# Swap by swap: an antibody Fv against a DUF2799 protein

The target is a DUF2799 domain-containing protein from Vibrionales.

Target sequence: MRKTIVVGLLIGLAGCAASTQQLAEDGDWSEIGYRDGLRGQTQRSYSALNKFGQANQADYDQGYLKGVAEYCNPDHAYQIGLSGFNYEGVCEGTEEAQRFRMEWQRGWADSNN

Starting Fv, with VH and VL each numbered sequentially: VH: QVQLVQSGAEVKKPGSSVKVSCKASGGSVSSHFISWVRQAPGQGLEWMGWILAFIGRENYAQKFQGRVIITADESSNTAYMELNSLKSEDTAVYYCAKLGTEYTPTSGGPSPIAFDIWGQGTMVTVSS VL: DIVLTQTPLSLPVSLGDQASISCRSSQSLVNRRGDNRLHWYLQKPGQSPKLLIYKASNRYSGVPDRFSGSGSGTDFTLKISRVEAEDLGVYFCSQQAFAPRVTFGAGTKLELK

Backbone model:
Amino acid sequence: MRKTIVVGLLIGLAGCAASTQQLAEDGDWSEIGYRDGLRGQTQRSYSALNKFGQANQADYDQGYLKGVAEYCNPDHAYQIGLSGFNYEGVCEGTEEAQRFRMEWQRGWADSNN
Amino acid sequence: QVQLVQSGAEVKKPGSSVKVSCKASGGSVSSHFISWVRQAPGQGLEWMGWILAFIGRENYAQKFQGRVIITADESSNTAYMELNSLKSEDTAVYYCAKLGTEYTPTSGGPSPIAFDIWGQGTMVTVSS
Amino acid sequence: DIVLTQTPLSLPVSLGDQASISCRSSQSLVNRRGDNRLHWYLQKPGQSPKLLIYKASNRYSGVPDRFSGSGSGTDFTLKISRVEAEDLGVYFCSQQAFAPRVTFGAGTKLELK
């Protein structure tokens, strides 16, 4: 079971924008990738990652694939669509893609978007 | 069945921040929309935002954008609302609430109902 | 933003009276599935709000059958067939027809004459 962890017990706070810069400074590129994938965002380019520091692309990509695998759960797609978050198509090419899209669309229709 | 228990009352000075907790039991905080709603003394209800924790995404009412941070911690089964740059008009009871769902054959799966479970509320008083 | 206008704002009653509360929306609350996404809550003195009616007319679990909701589109009504002492408090209508926003009416205080 994956969780959104608030690193904030340390000095660290829960903010994702602040956490990206802090994670890069800590060298935790796999966590940056994981969060991008879990949010259903498209994969960042190497040049975009390097703006935060010297990127470890391999770690980012590994984390990203893990996050996408969790995001692409069709049992969650209804609630994602209901929340009004756009589907960026990151699940296309998987066995679950069609069901994910249909459930996302059903949630989107209930959100009246 | 889910229950939501909130942290205790707080007294704060203007310009400071407050972080209210909302601990779930009988269910997981990460599998539900958790909303924050406030009520100033003698006033109505005002929605602040929500979080969908299993994908780490949140949404805020425009009035609170930039001042509110809503988070969740699955390991402690707790959602949080942090409000920064407090002013006296932020004096209110702050509630967490979860969006209920029901299963109906006509919906083809789970479908939302309304905020079915509410925390007990947390009084935040902002005074100089 | 969708504005919900409740009338009356104060409703004095005697126990045993029938009570009727109106909620008017600035926009239709019907989603693409045909559901009216209008809900009613009761807040008793010193308590959290409690769900009474969801999707215009469905009684939530444990709500007595003297409560009924009706209406569609923009005009909605909550009725109490015989007011009891435990029914006193403030009634709010609420909409969640448009992600991501939630709005509430100003409330109707049901109180003894």

All structures and binding effects here are computed predictions, not experimental findings.

## Trial 1: VH G109->Y

Problem: What affinity change is expected from VH G109->Y?

Solution: None to speak of, so the starting design remains the parent, the best design so far. The CDR-H3 glycine only grazes target R106, while tyrosine rests against both E103 and R106. The added contact brings no evident benefit.

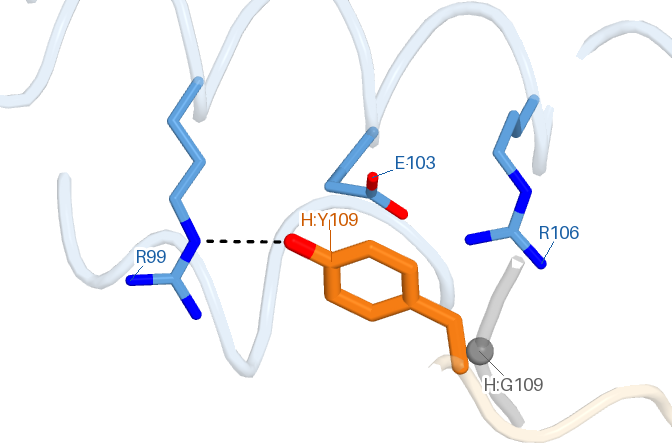
VH G109->Y, with the old residue in gray, the new one in orange and target R99, E103 and R106 in blue. The close-ups each come from a single predicted structure, whose polar contacts are dashed; the discussion ignores those that don't recur across predictions.

## Trial 2: VH L52->H

Problem: Does VH L52->H loosen the binder's predicted hold on the target?

Solution: Yes, and the swap is dropped. Leucine in CDR-H2 lies against target Q79. The histidine variant has no reliable pose, so we can only suspect that a polar ring fits this spot less well than a hydrophobic side chain.

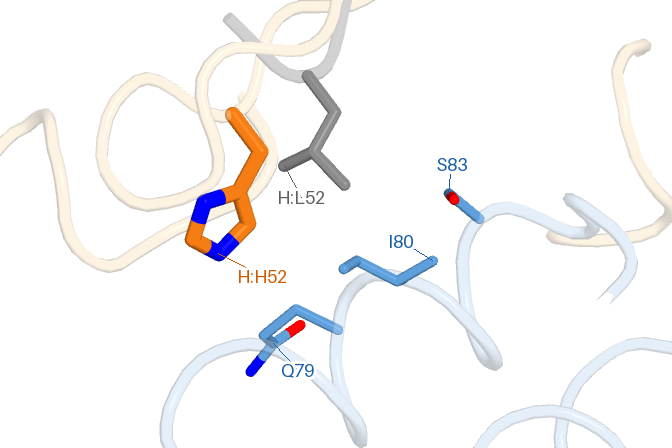
VH L52->H beside target Q79, I80 and S83.

## Trial 3: VH S107->T and VL R32->I

Problem: Do VH S107->T and VL R32->I improve modelled recognition of the target?

Solution: No, recognition is about the same, and the parent stays. Threonine leans on target R106, which serine hardly reaches. Isoleucine keeps arginine's contact with target A109 but gives up its packing and hydrogen bond with N113. These contacts may matter little, or the changes may cancel.

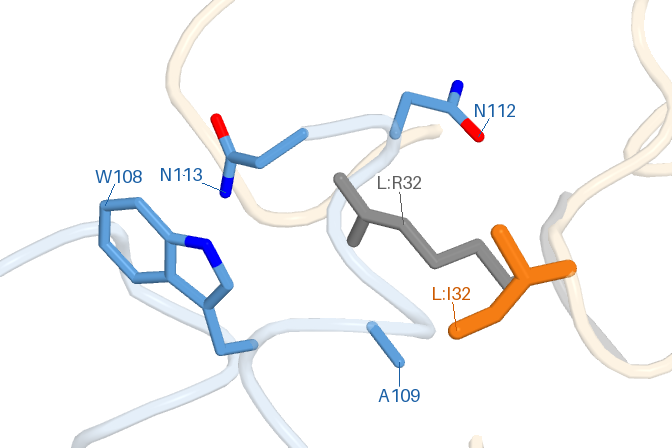
VL R32->I near target W108, A109, N112 and N113.

## Trial 4: VH G56->D and VL V30->T

Problem: Would a variant with VH G56->D and VL V30->T be preferred over the parent?

Solution: Yes, it is predicted to bind far better, and it becomes the parent. The CDR-H2 aspartate keeps glycine's backbone hydrogen bond to target R39 and adds packing and a salt bridge there. In VL, valine's faint touch on target N112 disappears with threonine. Elsewhere, VH W50 gains contact with target F85. Pairing a negative charge with R39 looks like the main benefit, though neither swap is tested alone.

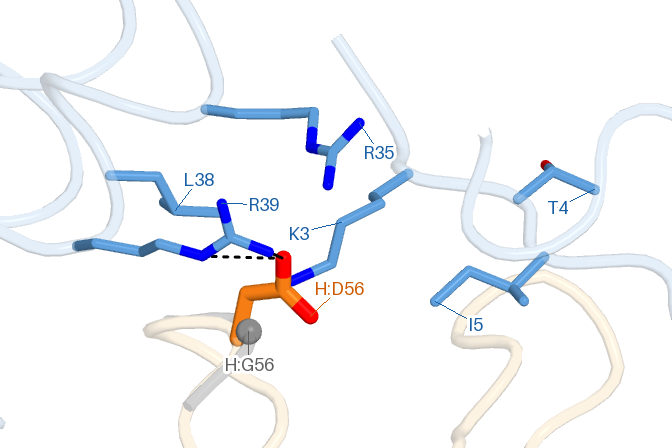
VH G56->D with nearby target residues, including R35, L38 and R39.

## Trial 5: VH R57->Y

Problem: How is affinity expected to change with VH R57->Y?

Solution: It falls sharply, so the parent stays. The CDR-H2 arginine hydrogen-bonds to the backbone of target R39 and lies against R39 and F85. The tyrosine variant cannot be placed with confidence. A stiff ring plausibly cannot reproduce the reach of arginine's flexible, hydrogen-bonding side chain.

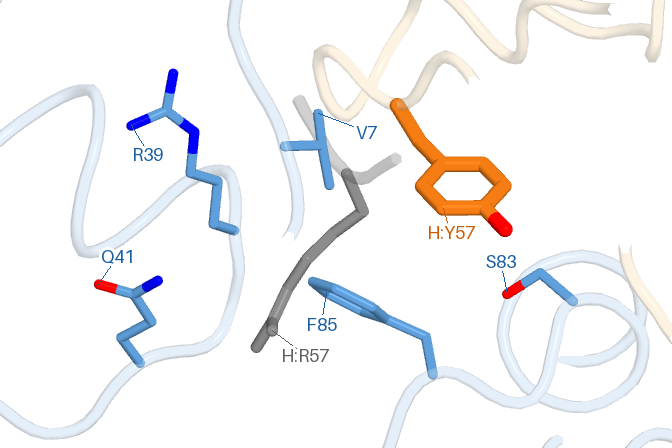
VH R57->Y near target R39, Q41, S83 and F85.

## Trial 6: VH R57->Q and VL N31->L

Problem: Do VH R57->Q and VL N31->L weaken the modelled hold?

Solution: Yes, and neither is kept. Glutamine preserves the hydrogen bond to the target R39 backbone and the packing against R39 and F85. Leucine reaches target D110, where asparagine has no lasting contact.

The pose moves, however. VH W50 leaves target S83 and F85, and VH P110 loses its backbone hydrogen bond to target R106. In exchange, the VH G108 backbone bonds to target R99 and E103, and VL A99 meets target S83. These mixed changes don't pin the decline on either swap.

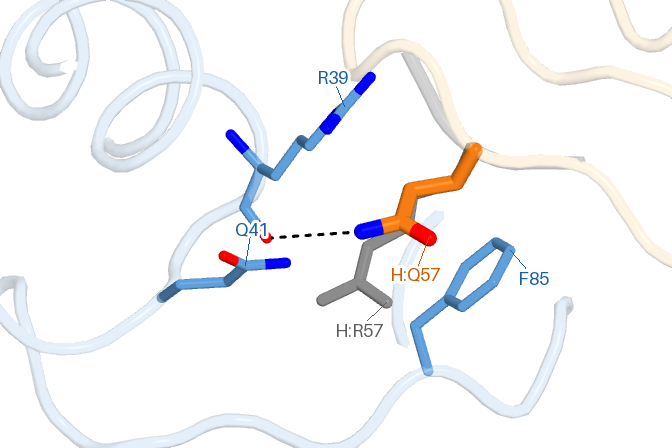
VH R57->Q beside target R39, Q41 and F85.

## Trial 7: VH W50->Q

Problem: Does VH W50->Q confer better predicted recognition?

Solution: Yes, recognition improves, and this is the new parent. Tryptophan presses against target S83 and F85, whereas the smaller glutamine hydrogen-bonds to S83. The binder resettles, bringing VH L52 onto target F85 and letting the VH G108 backbone bond to target R99 and E103.

The move costs the contacts of VH F33 with target S83 and VH F54 with target Q79, plus the backbone bond from VH D56 to target R39. A polar partner probably suits the serine hydroxyl better than a bulky ring, though the shift may contribute too.

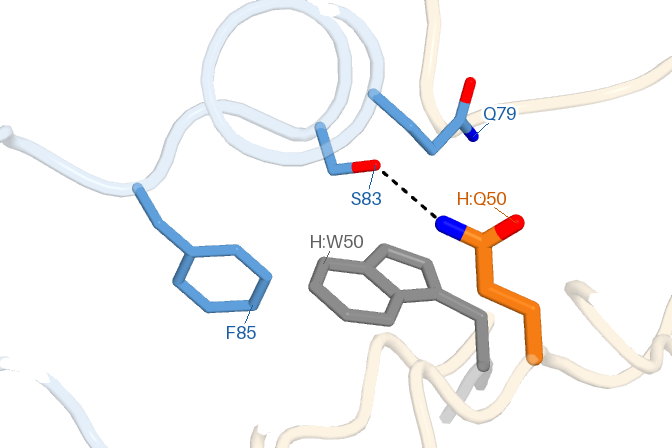
VH W50->Q with target Q79, S83 and F85.

## Trial 8: VH S30->A

Problem: Would VH S30->A be favored over the parent for engaging the target?

Solution: No, neither is predicted to bind better, and the parent stays. Neither serine nor alanine makes a lasting target contact from this CDR-H1 position. A few contacts change elsewhere, with no clear net effect.

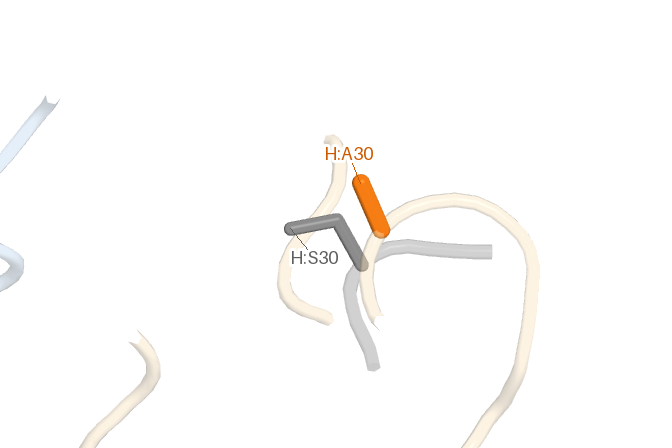
VH S30->A, with no target residue close enough to be drawn.

## Trial 9: VH R57->A

Problem: What is the expected effect of VH R57->A on affinity?

Solution: A large decrease, so arginine stays. Alanine still touches target F85, but its methyl group cannot hydrogen-bond to the R39 backbone. CDR-H3 also loses hydrogen bonds, from VH G108 and G109 to target E103 and from VH S111 to target R106. This suggests that arginine steadies the interface well beyond its own neighbors.

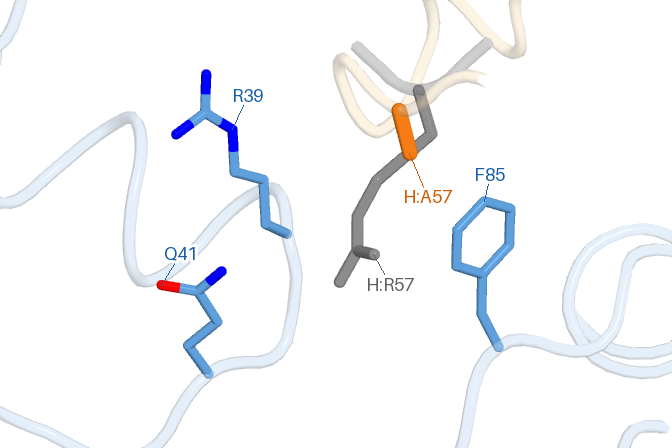
VH R57->A beside target R39, Q41 and F85.

## Trial 10: VH S31->A and VH N59->D

Problem: Do VH S31->A and VH N59->D reduce the predicted hold?

Solution: Yes, greatly, and both are discarded. In the parent, VH S31 has no stable target contact, while VH N59 sits against target F85. The variant yields no trustworthy pose. A negative charge beside that hydrophobic ring is a reasonable suspect, but the two swaps cannot be separated.

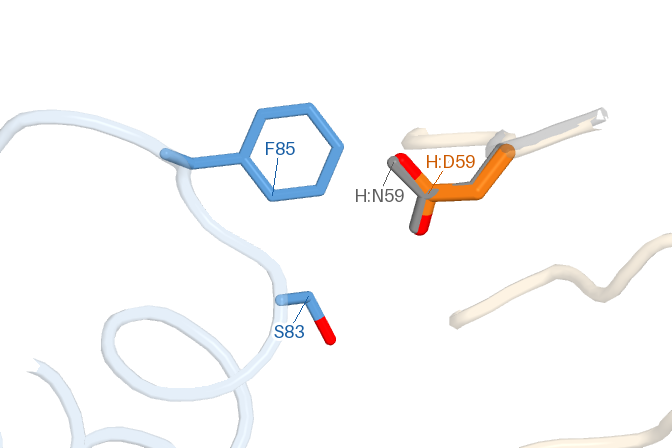
VH N59->D near target S83 and F85, with the variant laid onto the parent's pose.

## Trial 11: VH F33->I

Problem: Does modelled recognition improve with VH F33->I?

Solution: Yes, and the variant becomes the parent. Both side chains contact target Q79 from CDR-H1. The gains appear in CDR-H2, where VH D56 recovers its backbone hydrogen bond to target R39 and VH R57 again lies against that residue. The smaller isoleucine may give the neighboring loop room to settle.

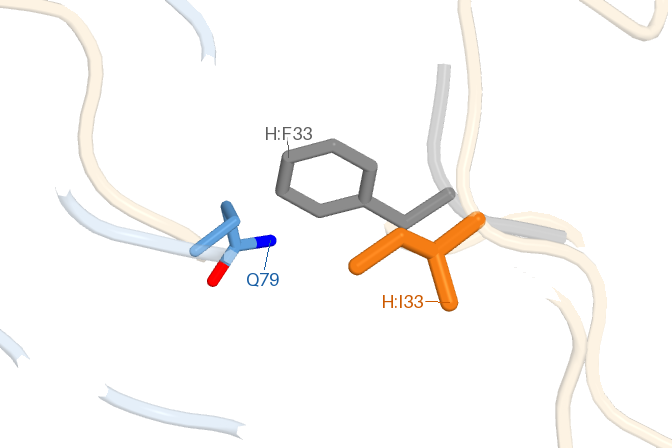
VH F33->I beside target Q79.

## Trial 12: VH I55->V and VH N59->L

Problem: Would a variant with VH I55->V and VH N59->L be chosen over the parent?

Solution: No, the parent is predicted to bind better and is kept. Valine retains isoleucine's contacts with target Y71 and I80, using a shorter side chain. Leucine touches target S83 and F85 but cannot make asparagine's hydrogen bond to the S83 backbone.

Hydrogen bonds from VH Q50 to target S83 and from VH G108 and G109 to target E103 also vanish, although VL R32 gains contact with target N113. The lost polar contacts may explain the decline, but either swap could be responsible.

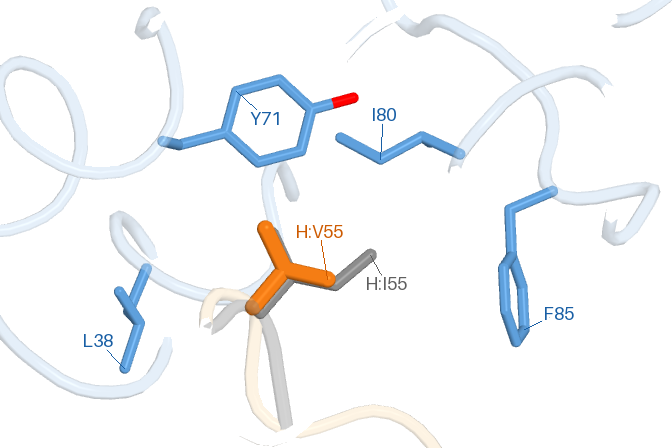
VH I55->V among target L38, Y71, I80 and F85.

## Trial 13: VL R33->H

Problem: What affinity change is expected for VL R33->H?

Solution: Essentially none, so the parent stays. The CDR-L1 arginine forms a salt bridge with target D110 but also lies against the positively charged target R106. Histidine hydrogen-bonds to D110 instead, and VL P100 loses touch with target S83. Relief from charge repulsion may offset the lost attraction.

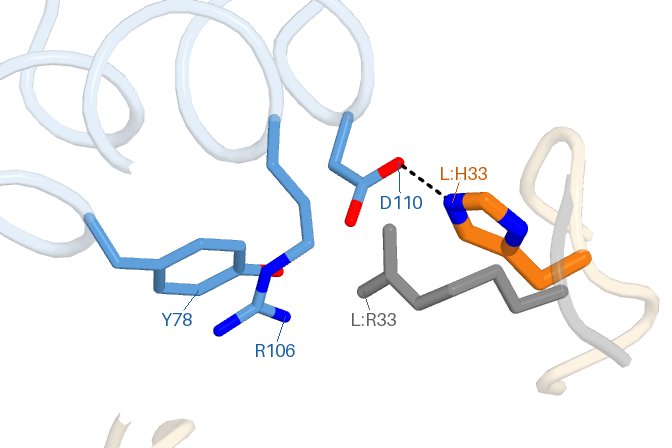
VL R33->H near target Y78, R106 and D110.

## Trial 14: VH R57->W

Problem: Does VH R57->W loosen the computed hold on the target?

Solution: Yes, and the swap is dropped. Tryptophan keeps contact with target R39 and F85 and adds Q41, while VH I55 reaches target L38. But arginine's hydrogen bond to the R39 backbone is gone, as are the VH D56 salt bridge and the VL R33 contact with target R106. Extra packing apparently cannot replace the polar interactions around R39.

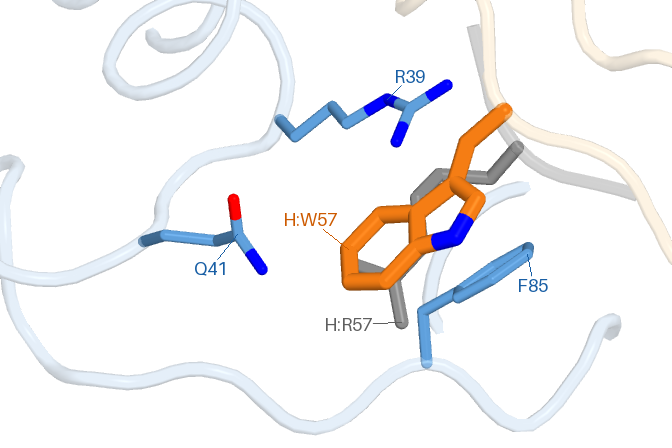
VH R57->W beside target R39, Q41 and F85.

## What this target wants

The best design comes from trial 11. It carries VH F33->I, W50->Q and G56->D with VL V30->T, and is predicted to bind far better than the start, through a confidently modelled interface.

Final sequence: VH: QVQLVQSGAEVKKPGSSVKVSCKASGGSVSSHIISWVRQAPGQGLEWMGQILAFIDRENYAQKFQGRVIITADESSNTAYMELNSLKSEDTAVYYCAKLGTEYTPTSGGPSPIAFDIWGQGTMVTVSS VL: DIVLTQTPLSLPVSLGDQASISCRSSQSLTNRRGDNRLHWYLQKPGQSPKLLIYKASNRYSGVPDRFSGSGSGTDFTLKISRVEAEDLGVYFCSQQAFAPRVTFGAGTKLELK

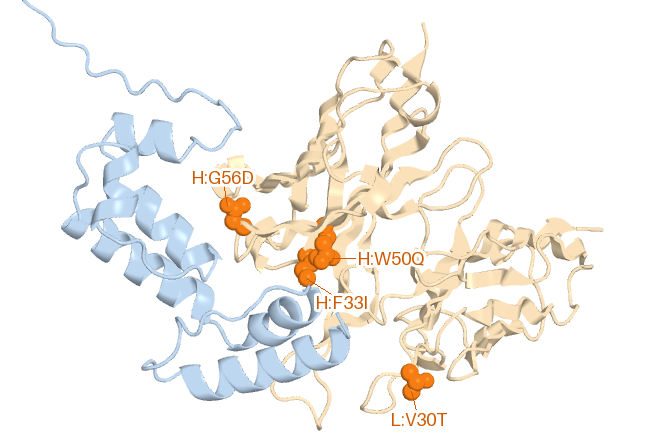
The final complex, with the target in pale blue, the binder in pale orange and side chains that differ from the start as orange spheres.

The predictions favor an interface built around CDR-H2. Facing target R39, they favor arginine at VH 57 and probably aspartate at VH 56, whose gain comes alongside VL V30->T. Around target S83, they favor neutral hydrogen-bonding side chains: glutamine at VH 50 and, less certainly, asparagine at VH 59. Hydrophobic VH L52 and I55 cover the patch formed by target Y71, I80 and F85, and isoleucine is preferred to phenylalanine at VH 33, against target Q79.

CDR-H3 adds backbone hydrogen bonds to target R99 and E103 and packing from VH P112 against target Y78 and L82. At VL 33, arginine and histidine serve about equally as partners for target D110.

The predictions argue against replacing VH R57, putting histidine at VH 52 and, more tentatively, putting aspartate or leucine at VH 59 or shortening VH I55. Extra packing around target R106 shows no clear benefit.